The target is the single-stranded DNA-binding protein from Xylanimonas.

Target sequence: MTIPTRQCIVGEIASKPRWKKTSRGEVRFFARIKVVARRERPDGSMSEPTESFHNLVAYGHPAERARARLRYGDVVIAAGFVRTYEYLSDGAERYGEEFVVSWWGHEAWTTTYSVDRTRPPTMLPFRRRALSRPAALASLRTAPVVAVTR

Starting minibinder sequence: GIIFAFRLSDGEVLAIARKEDGKFVAIYIPKEESENLSPSQWASLAEQMLENGVGDISEIDEDEIEEIAEELADEAEEAAEVFLERIKELEQ

Predicted starting complex, target first:
Amino acid sequence: MTIPTRQCIVGEIASKPRWKKTSRGEVRFFARIKVVARRERPDGSMSEPTESFHNLVAYGHPAERARARLRYGDVVIAAGFVRTYEYLSDGAERYGEEFVVSWWGHEAWTTTYSVDRTRPPTMLPFRRRALSRPAALASLRTAPVVAVTR
Amino acid sequence: GIIFAFRLSDGEVLAIARKEDGKFVAIYIPKEESENLSPSQWASLAEQMLENGVGDISEIDEDEIEEIAEELADEAEEAAEVFLERIKELEQ
Repeated sequence: MTIPTRQCIVGEIASKPRWKKTSRGEVRFFARIKVVARRERPDGSMSEPTESFHNLVAYGHPAERARARLRYGDVVIAAGFVRTYEYLSDGAERYGEEFVVSWWGHEAWTTTYSVDRTRPPTMLPFRRRALSRPAALASLRTAPVVAVTR
Repeated sequence: GIIFAFRLSDGEVLAIARKEDGKFVAIYIPKEESENLSPSQWASLAEQMLENGVGDISEIDEDEIEEIAEELADEAEEAAEVFLERIKELEQ
């Protein structure tokens, strides 16, 4: 049995967070996240810091908590996975990615906070986001369409 | 022609076409037909589907365009923005 692990991203919230309800009724949270990294060169020296900006999204329960507590400038550790997507616009193939958050917390060395220890925490198991629409909604969207014009 | 296409999380590809009369059409390519295809190949396939009247094809009005944009935003906010911008460009 191997240790169950998850990918994580560490960075600073770099846009005003946004949220809305999805068509499925879940809360969706969105923000940009700035990641700063340096690489160790073969000679042992460190590269100049490199900033990169990425899409950070959450759904459901993690999103509800992020909506309540996560703000521009906050430094966070978020566990989840990278989701890629592809699309076509103006005849050009385009690709994007986003980090889908399952768990997050404020980064402790850069954040001042207190912990309520008056009751034991309960650790909830990881849950995947639902990936398909209910059959009734899919039926409405994908119902056979009489060819109207060509 | 095909002005926009996006692979949904269930594996289907949504393609949007503009007809010669200026109306917009939504075409859904099933996962089985679109897997291992590039976005340009989705466009070619959607054009064939539209030309032959085969598959899940529907004309869409302004309300349906907004519904599609909401659905795309559930998948990728960037894609929804690009889609709406493309629609606005073509209506002007």

All structures here are computed, and every effect on binding comes from a calculation, not an experiment.

The first trial puts valine in place of the binder's Pro39, in helix 1, and lysine in place of Glu77, in helix 3. Predicted affinity decreases. Pro39 had packed against the target's Leu88 and Glu93, while Glu77 had formed a salt bridge with Arg28 and rested on Phe30. The variant has no reliable pose, perhaps because lysine brings a positive charge up against that arginine.

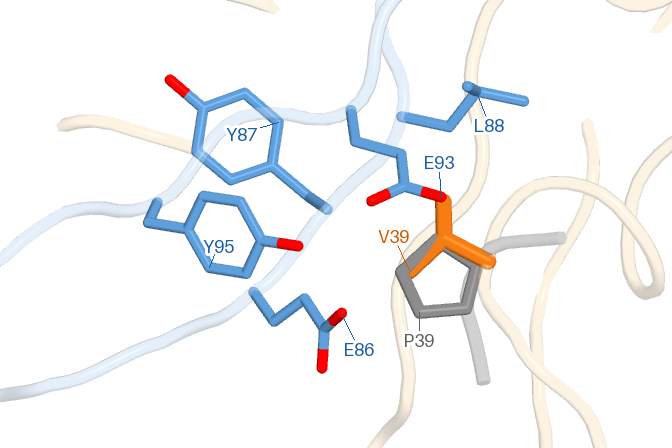
Valine in place of Pro39 near Tyr87, Leu88 and Glu93, with the old side chain gray, the new one orange and target residues blue. In every panel, a dashed line is a polar contact in that particular model; the text follows the consensus of the predictions, so the two can differ.

Trial 2 again puts lysine in place of Glu77, now with phenylalanine in place of Tyr28 in strand 3. It ranks worse. Tyr28 had lain against the target's Arg141, and again no convincing complex emerges. The charge reversal shared by both trials is the natural suspect, though it is never tested alone.

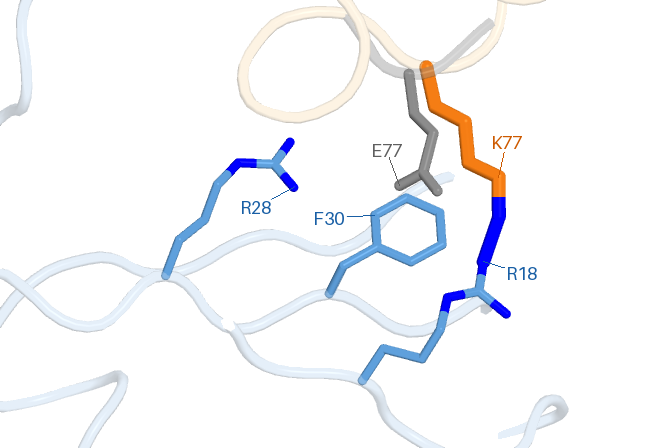
Lysine in place of Glu77, near the target's Arg18, Arg28 and Phe30.

Trial 3 combines glutamine in place of loop residue Ile57 with three swaps in helix 3: glutamine in place of Glu78, tryptophan in place of Val82 and isoleucine in place of Arg86. Predicted affinity falls. Ile57 was peripheral, but Glu78 had hydrogen-bonded to the target's Tyr85 and Tyr87, Val82 had packed on Tyr87, and Arg86 had paired with Asp90. Losing that salt bridge or crowding Tyr87 could explain why the pose becomes uncertain.

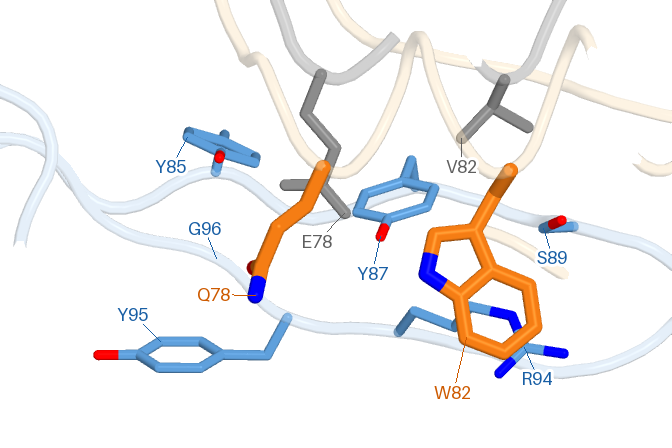
Tryptophan in place of Val82 and glutamine in place of Glu78, near the target's Tyr85 and Tyr87.

With tyrosine in place of both Phe6 (strand 1) and Glu70 (helix 2), trial 4 ranks better. Tyr6 preserves the ring packing on the target's Tyr85 and Tyr87 and adds a hydrogen bond to Arg83. Where Glu70 only grazed the target's Lys20, Tyr70 packs against it and hydrogen-bonds to it and to the Lys21 backbone. Both rings plausibly help, although the pose shifts and the binder's Glu78 loses its bonds to the target tyrosines. This becomes the running best.

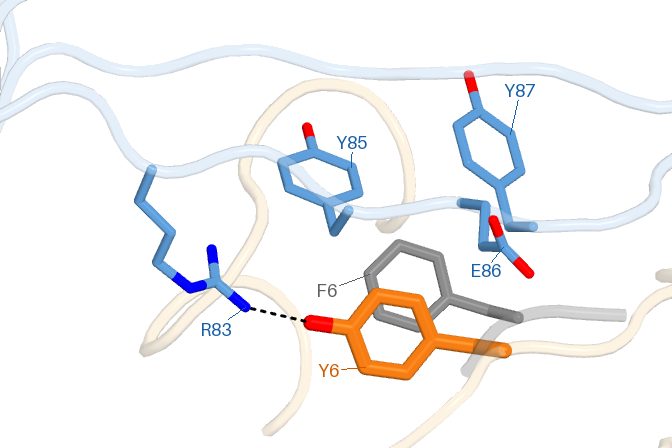
Tyrosine in place of Phe6, with the target's Arg83, Tyr85 and Tyr87.

Trial 5 introduces tryptophan in place of Tyr6 and isoleucine in place of Glu78, and predicted affinity decreases sharply. Tyr6 had engaged the target's Arg83, Tyr85 and Tyr87, whereas Glu78 was making only glancing contacts. No dependable pose remains. Tryptophan may be too large here, or isoleucine may be unsuitable beside the tyrosine hydroxyls.

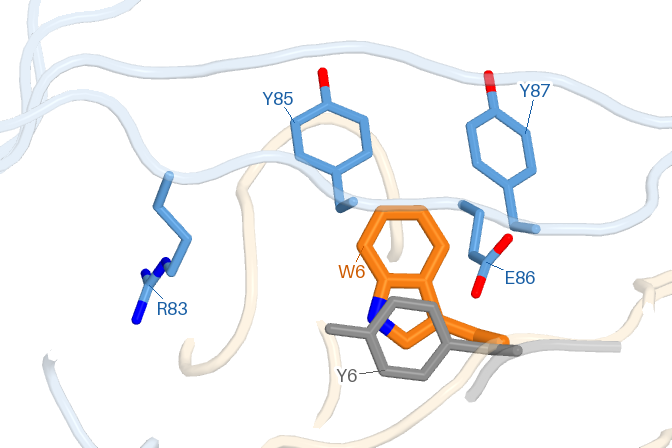
Tryptophan in place of Tyr6, with the target's Arg83, Tyr85 and Tyr87.

Tyrosine in place of loop residue Asp56 and valine in place of Glu71, in helix 2, leave the ranking about unchanged in trial 6. Asp56 had hardly reached the target, while Tyr56 lies against its Arg141, Ala143 and Pro144. Val71 gives up a hydrogen bond to Ser23 but keeps Pro134 and adds Leu137. Gains and losses, including a lost salt bridge between the binder's Glu81 and the target's Arg18, may cancel. Neither swap is kept.

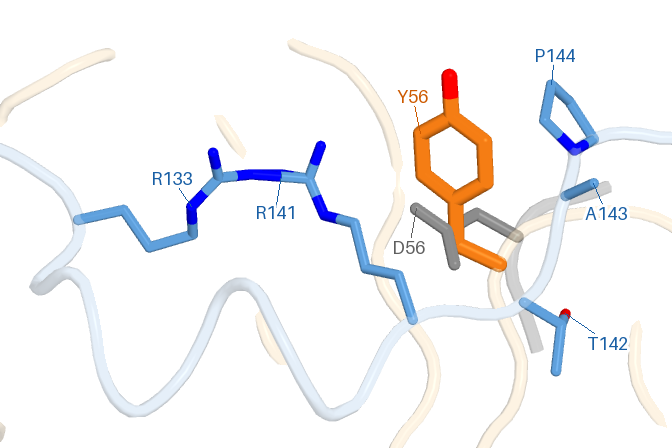
Tyrosine in place of Asp56, near the target's Arg141, Ala143 and Pro144.

Trial 7 changes two loop residues, with phenylalanine in place of Ser9 and valine in place of Ala76. Predicted affinity increases. Ser9 had hydrogen-bonded to the target backbone at Leu131 and Ser132; Phe9 instead packs on Arg83 and Arg133, whose flat, charged groups can suit an aromatic ring. Val76 offers the target's Tyr85 more nonpolar surface than alanine did. The binder's Arg7 also gains backbone pairing and a salt bridge with the target's Glu86, while Tyr6 lets go of Arg83 and Tyr85. Both swaps join the running best.

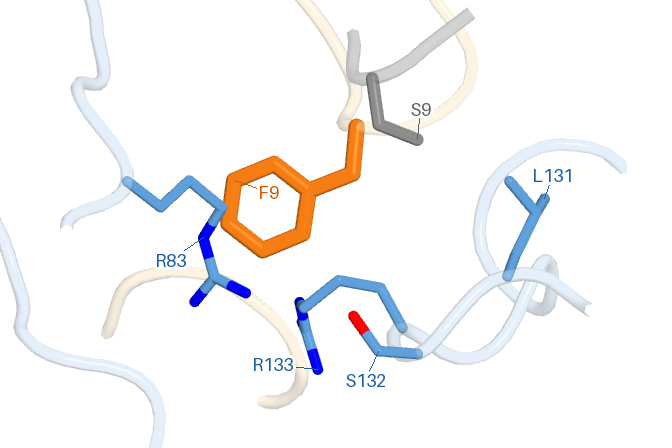
Phenylalanine in place of Ser9, with the target's Arg83, Leu131, Ser132 and Arg133.

In trial 8 the binder takes asparagine in place of Arg7 (strand 1), aspartate in place of Glu71, leucine in place of Glu75 (helix 2) and valine in place of Glu77. The design ranks far worse. The salt bridges from Arg7 to the target's Glu86 and from Glu77 to its Arg28 can no longer form. Glu75 had also made a backbone hydrogen bond with Arg28, and Glu71 had packed on Ala136, Leu137 and Leu140. The lost charge pairs may be why no clear pose is found.

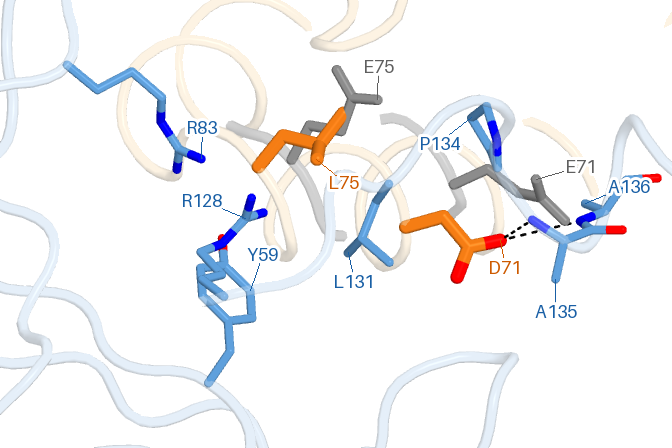
Leucine in place of Glu75 and aspartate in place of Glu71, near the target's Tyr59, Arg83 and Ala136.

Methionine in place of Glu71 and arginine in place of Glu75 bring a large drop in predicted affinity in trial 9. These glutamates had lain along the target stretch from Arg133 to Leu140, with Glu75 also bonded to Arg28. The binder no longer docks convincingly, possibly because a positive side chain replaces a negative one among target arginines.

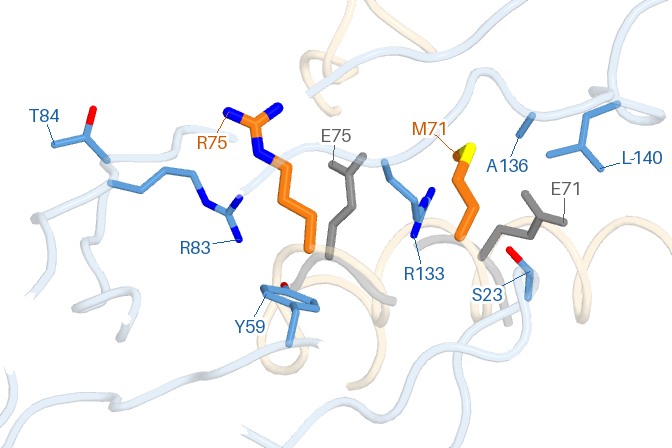
Arginine in place of Glu75 and methionine in place of Glu71, near the target's Arg83, Arg133 and Leu140.

Trial 10 puts alanine in place of both Tyr6 and Glu71 and ranks much worse. Ala6 scarcely reaches the target's Tyr87, on which the ring had packed, and Ala71 loses the contacts with Ala136, Leu137 and Leu140. The binder's Arg7 also loses its backbone pairing with the target's Glu86, suggesting that the ring next door helps seat strand 1.

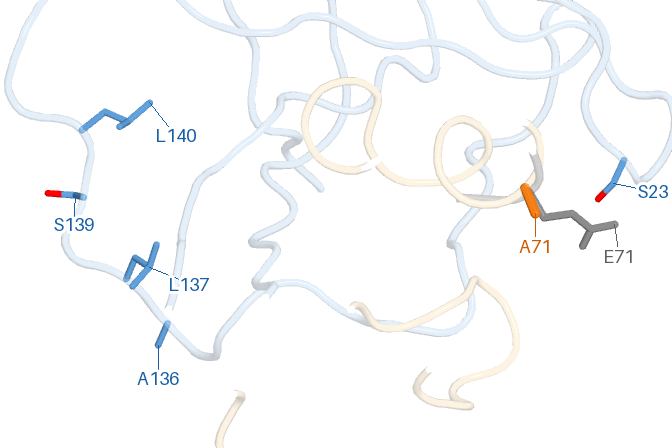
Alanine in place of Glu71, near the target's Ala136, Leu137 and Leu140.

Trial 11 uses histidine in place of Ser40 (helix 1), glutamine in place of Asp56, and isoleucine in place of both Glu71 and Glu75. Predicted affinity decreases steeply. Ser40 had held the target's Glu93 through side-chain and backbone hydrogen bonds, and Asp56 had by now formed a salt bridge with Arg141. Histidine may crowd Glu93, and the other swaps all remove negative charge, but without a trustworthy pose the causes cannot be separated.

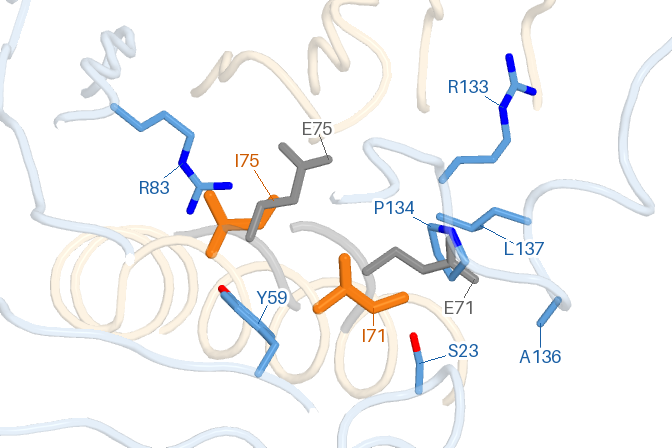
Isoleucine in place of Glu75 and Glu71, near the target's Tyr59, Arg133 and Leu137.

For trial 12 the swaps are isoleucine in place of Leu50 (helix 1), tryptophan in place of Glu71, isoleucine in place of Glu75 and asparagine in place of Glu77. This ranks far worse. Leu50 had only brushed the target's Val148, so the likelier reason for the unresolved pose is the loss of the acidic cluster, including Glu77's salt bridge to the target's Arg28.

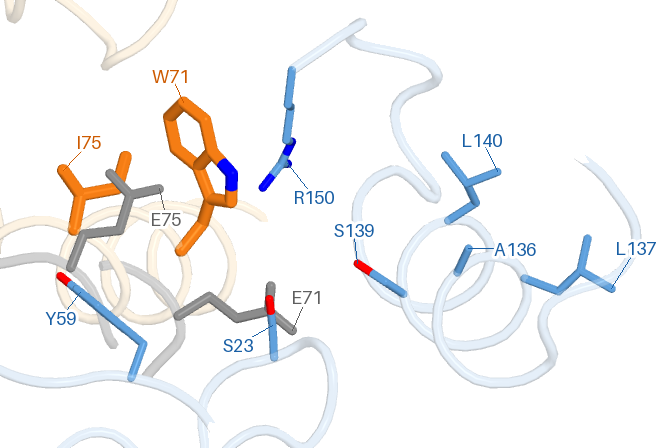
Isoleucine in place of Glu75 and tryptophan in place of Glu71, near the target's Tyr59, Leu137 and Leu140.

Trial 13 brings leucine in place of Tyr28, tryptophan in place of Ile57, asparagine in place of neighboring Ser58, and lysine in place of Glu91 in helix 3. Predicted affinity rises. Tyr28 had packed on the target's Leu140 and Arg141, yet Leu28, Trp57 and Lys91 make no lasting contact, and Asn58 merely skims Val146. These contacts do not explain the gain, which may be indirect: the binder's Pro39, Ser40 and Glu77 newly pack on the target's Tyr87, Glu93 and Arg28, respectively. All four swaps enter the running best.

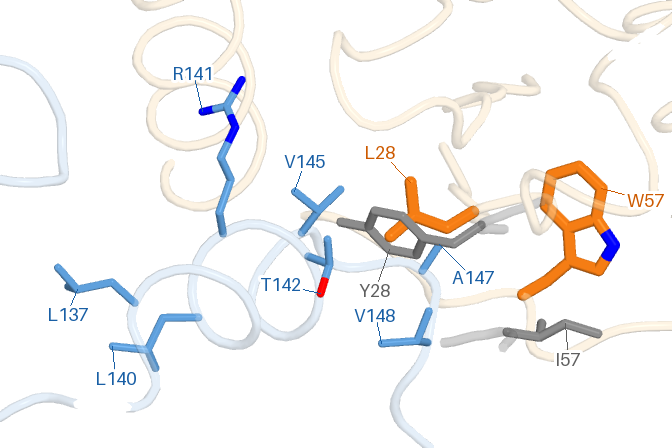
Leucine in place of Tyr28 and tryptophan in place of Ile57, with the target's Leu140, Arg141 and Val145.

With methionine in place of Ala5 (strand 1) and serine in place of Ala26 (strand 3), trial 14 ranks worse. Met5 retains the backbone pairing with the target's Leu88, and Ser26 comes only faintly near Leu140. Neither adds much, and the decline may reflect the loss of the recently gained packing by the binder's Pro39 and Glu77.

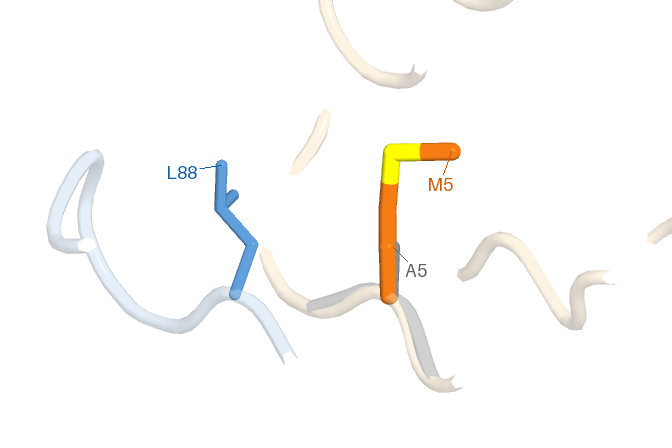
Methionine in place of Ala5 beside the target's Leu88, with the old binder laid onto the new pose.

Trial 15 puts glycine in place of Asp74, in helix 2, and leucine in place of Val76. Predicted affinity decreases greatly. Asp74 had made a salt bridge with the target's Lys20, packed on Thr22 and hydrogen-bonded to Ser23, with backbone bonds to Arg28 and Tyr59. Gly74 trades all this for a backbone bond to Arg129. Leu76 reaches Tyr87 as well as Tyr85, but the pose shifts and the binder's Tyr70 leaves Lys20. Losing the aspartate's network is the probable cause.

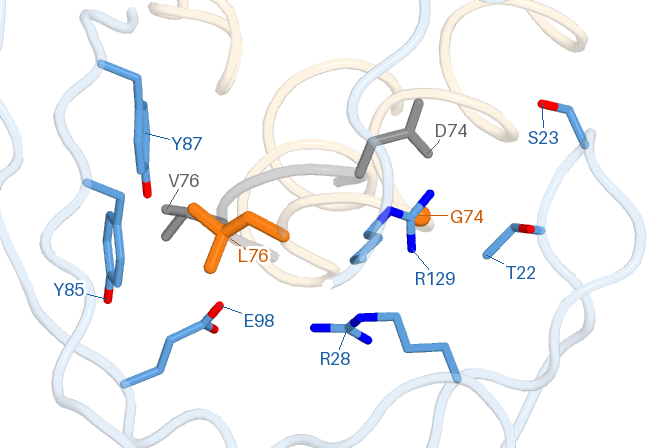
Glycine in place of Asp74 and leucine in place of Val76, near the target's Ser23, Arg28, Tyr85 and Arg129.

Phenylalanine in place of Ala43 (helix 1) and glutamine in place of Glu71 make trial 16 rank worse. Both old residues were now marginal at the interface. Phe43 packs on the target's Leu88, and Gln71 packs on Ser23, Pro134 and Ala136 and bonds to the backbone at Ala135 and Ala136. However, the binder's Pro39 and Ser40 lose their packing on Tyr87 and Glu93, which may outweigh the additions.

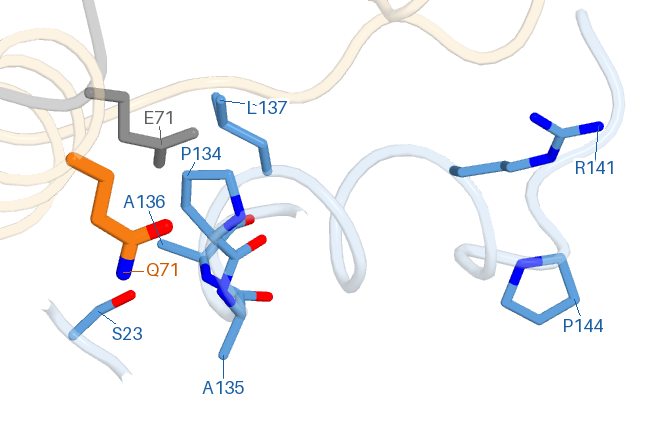
Glutamine in place of Glu71, with the target's Ser23, Pro134, Ala135 and Ala136.

Trial 17 restores tyrosine in place of Leu28 and puts glutamate in place of Pro39. It ranks far worse. Pro39 had nestled among the target's Tyr87, Leu88, Glu93 and Tyr95, and the variant finds no credible pose. Since earlier designs docked with Tyr28, suspicion falls on the glutamate, which brings negative charge into a largely nonpolar site beside Glu93.

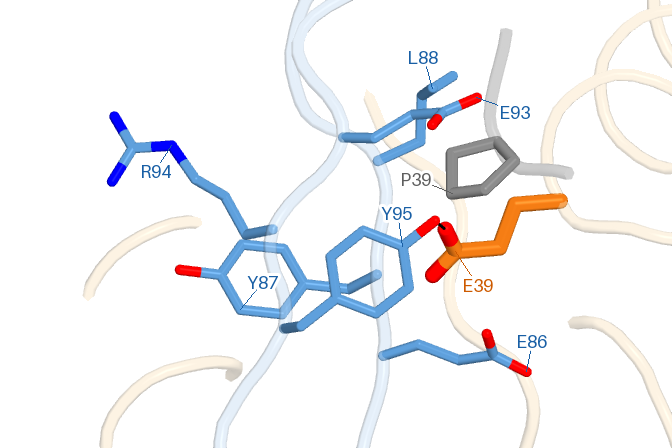
Glutamate in place of Pro39, among the target's Tyr87, Leu88, Glu93 and Tyr95.

The best design overall is that of trial 13, carrying Tyr6, Phe9, Leu28, Trp57, Asn58, Tyr70, Val76 and Lys91. It ranks far better than the start, with a confidently predicted interface.

Final sequence: GIIFAYRLFDGEVLAIARKEDGKFVAILIPKEESENLSPSQWASLAEQMLENGVGDWNEIDEDEIEEIAYELADEVEEAAEVFLERIKELKQ

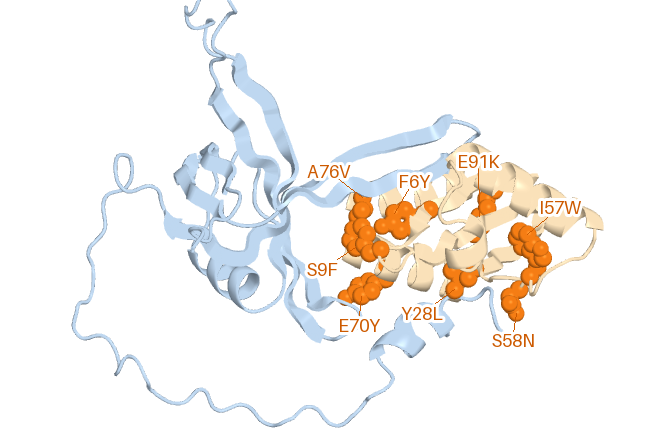
The whole final complex, with the target pale blue, the binder pale orange and side chains that differ from the start as orange spheres.

On this target, the predictions favor a binder whose strand 1 pairs through residues 3, 5 and 7 with the target backbone at Asp90, Leu88 and Glu86. Binder arginines at 7 and 86 meet the target's Glu86 and Asp90. The target's Tyr85 and Tyr87 are covered by the binder's Tyr6, Pro39, Trp42, Val76 and Val82, with Glu78 bonding to both, while serines at 38 and 40 hold the target's Glu93. The basic patch of Arg18, Lys20 and Arg28 favors acids at binder positions 74 and 77, and aromatic rings at 9 and 70 suit the target's Arg83 and Lys20.

Though swaps were never tested singly, the predictions argue against removing or reversing the binder's negative charges at 74, 75 and 77, replacing Pro39, or making position 6 much larger or smaller. Extra contacts with the target's tail, from about Pro134 onward, bring no evident predicted benefit.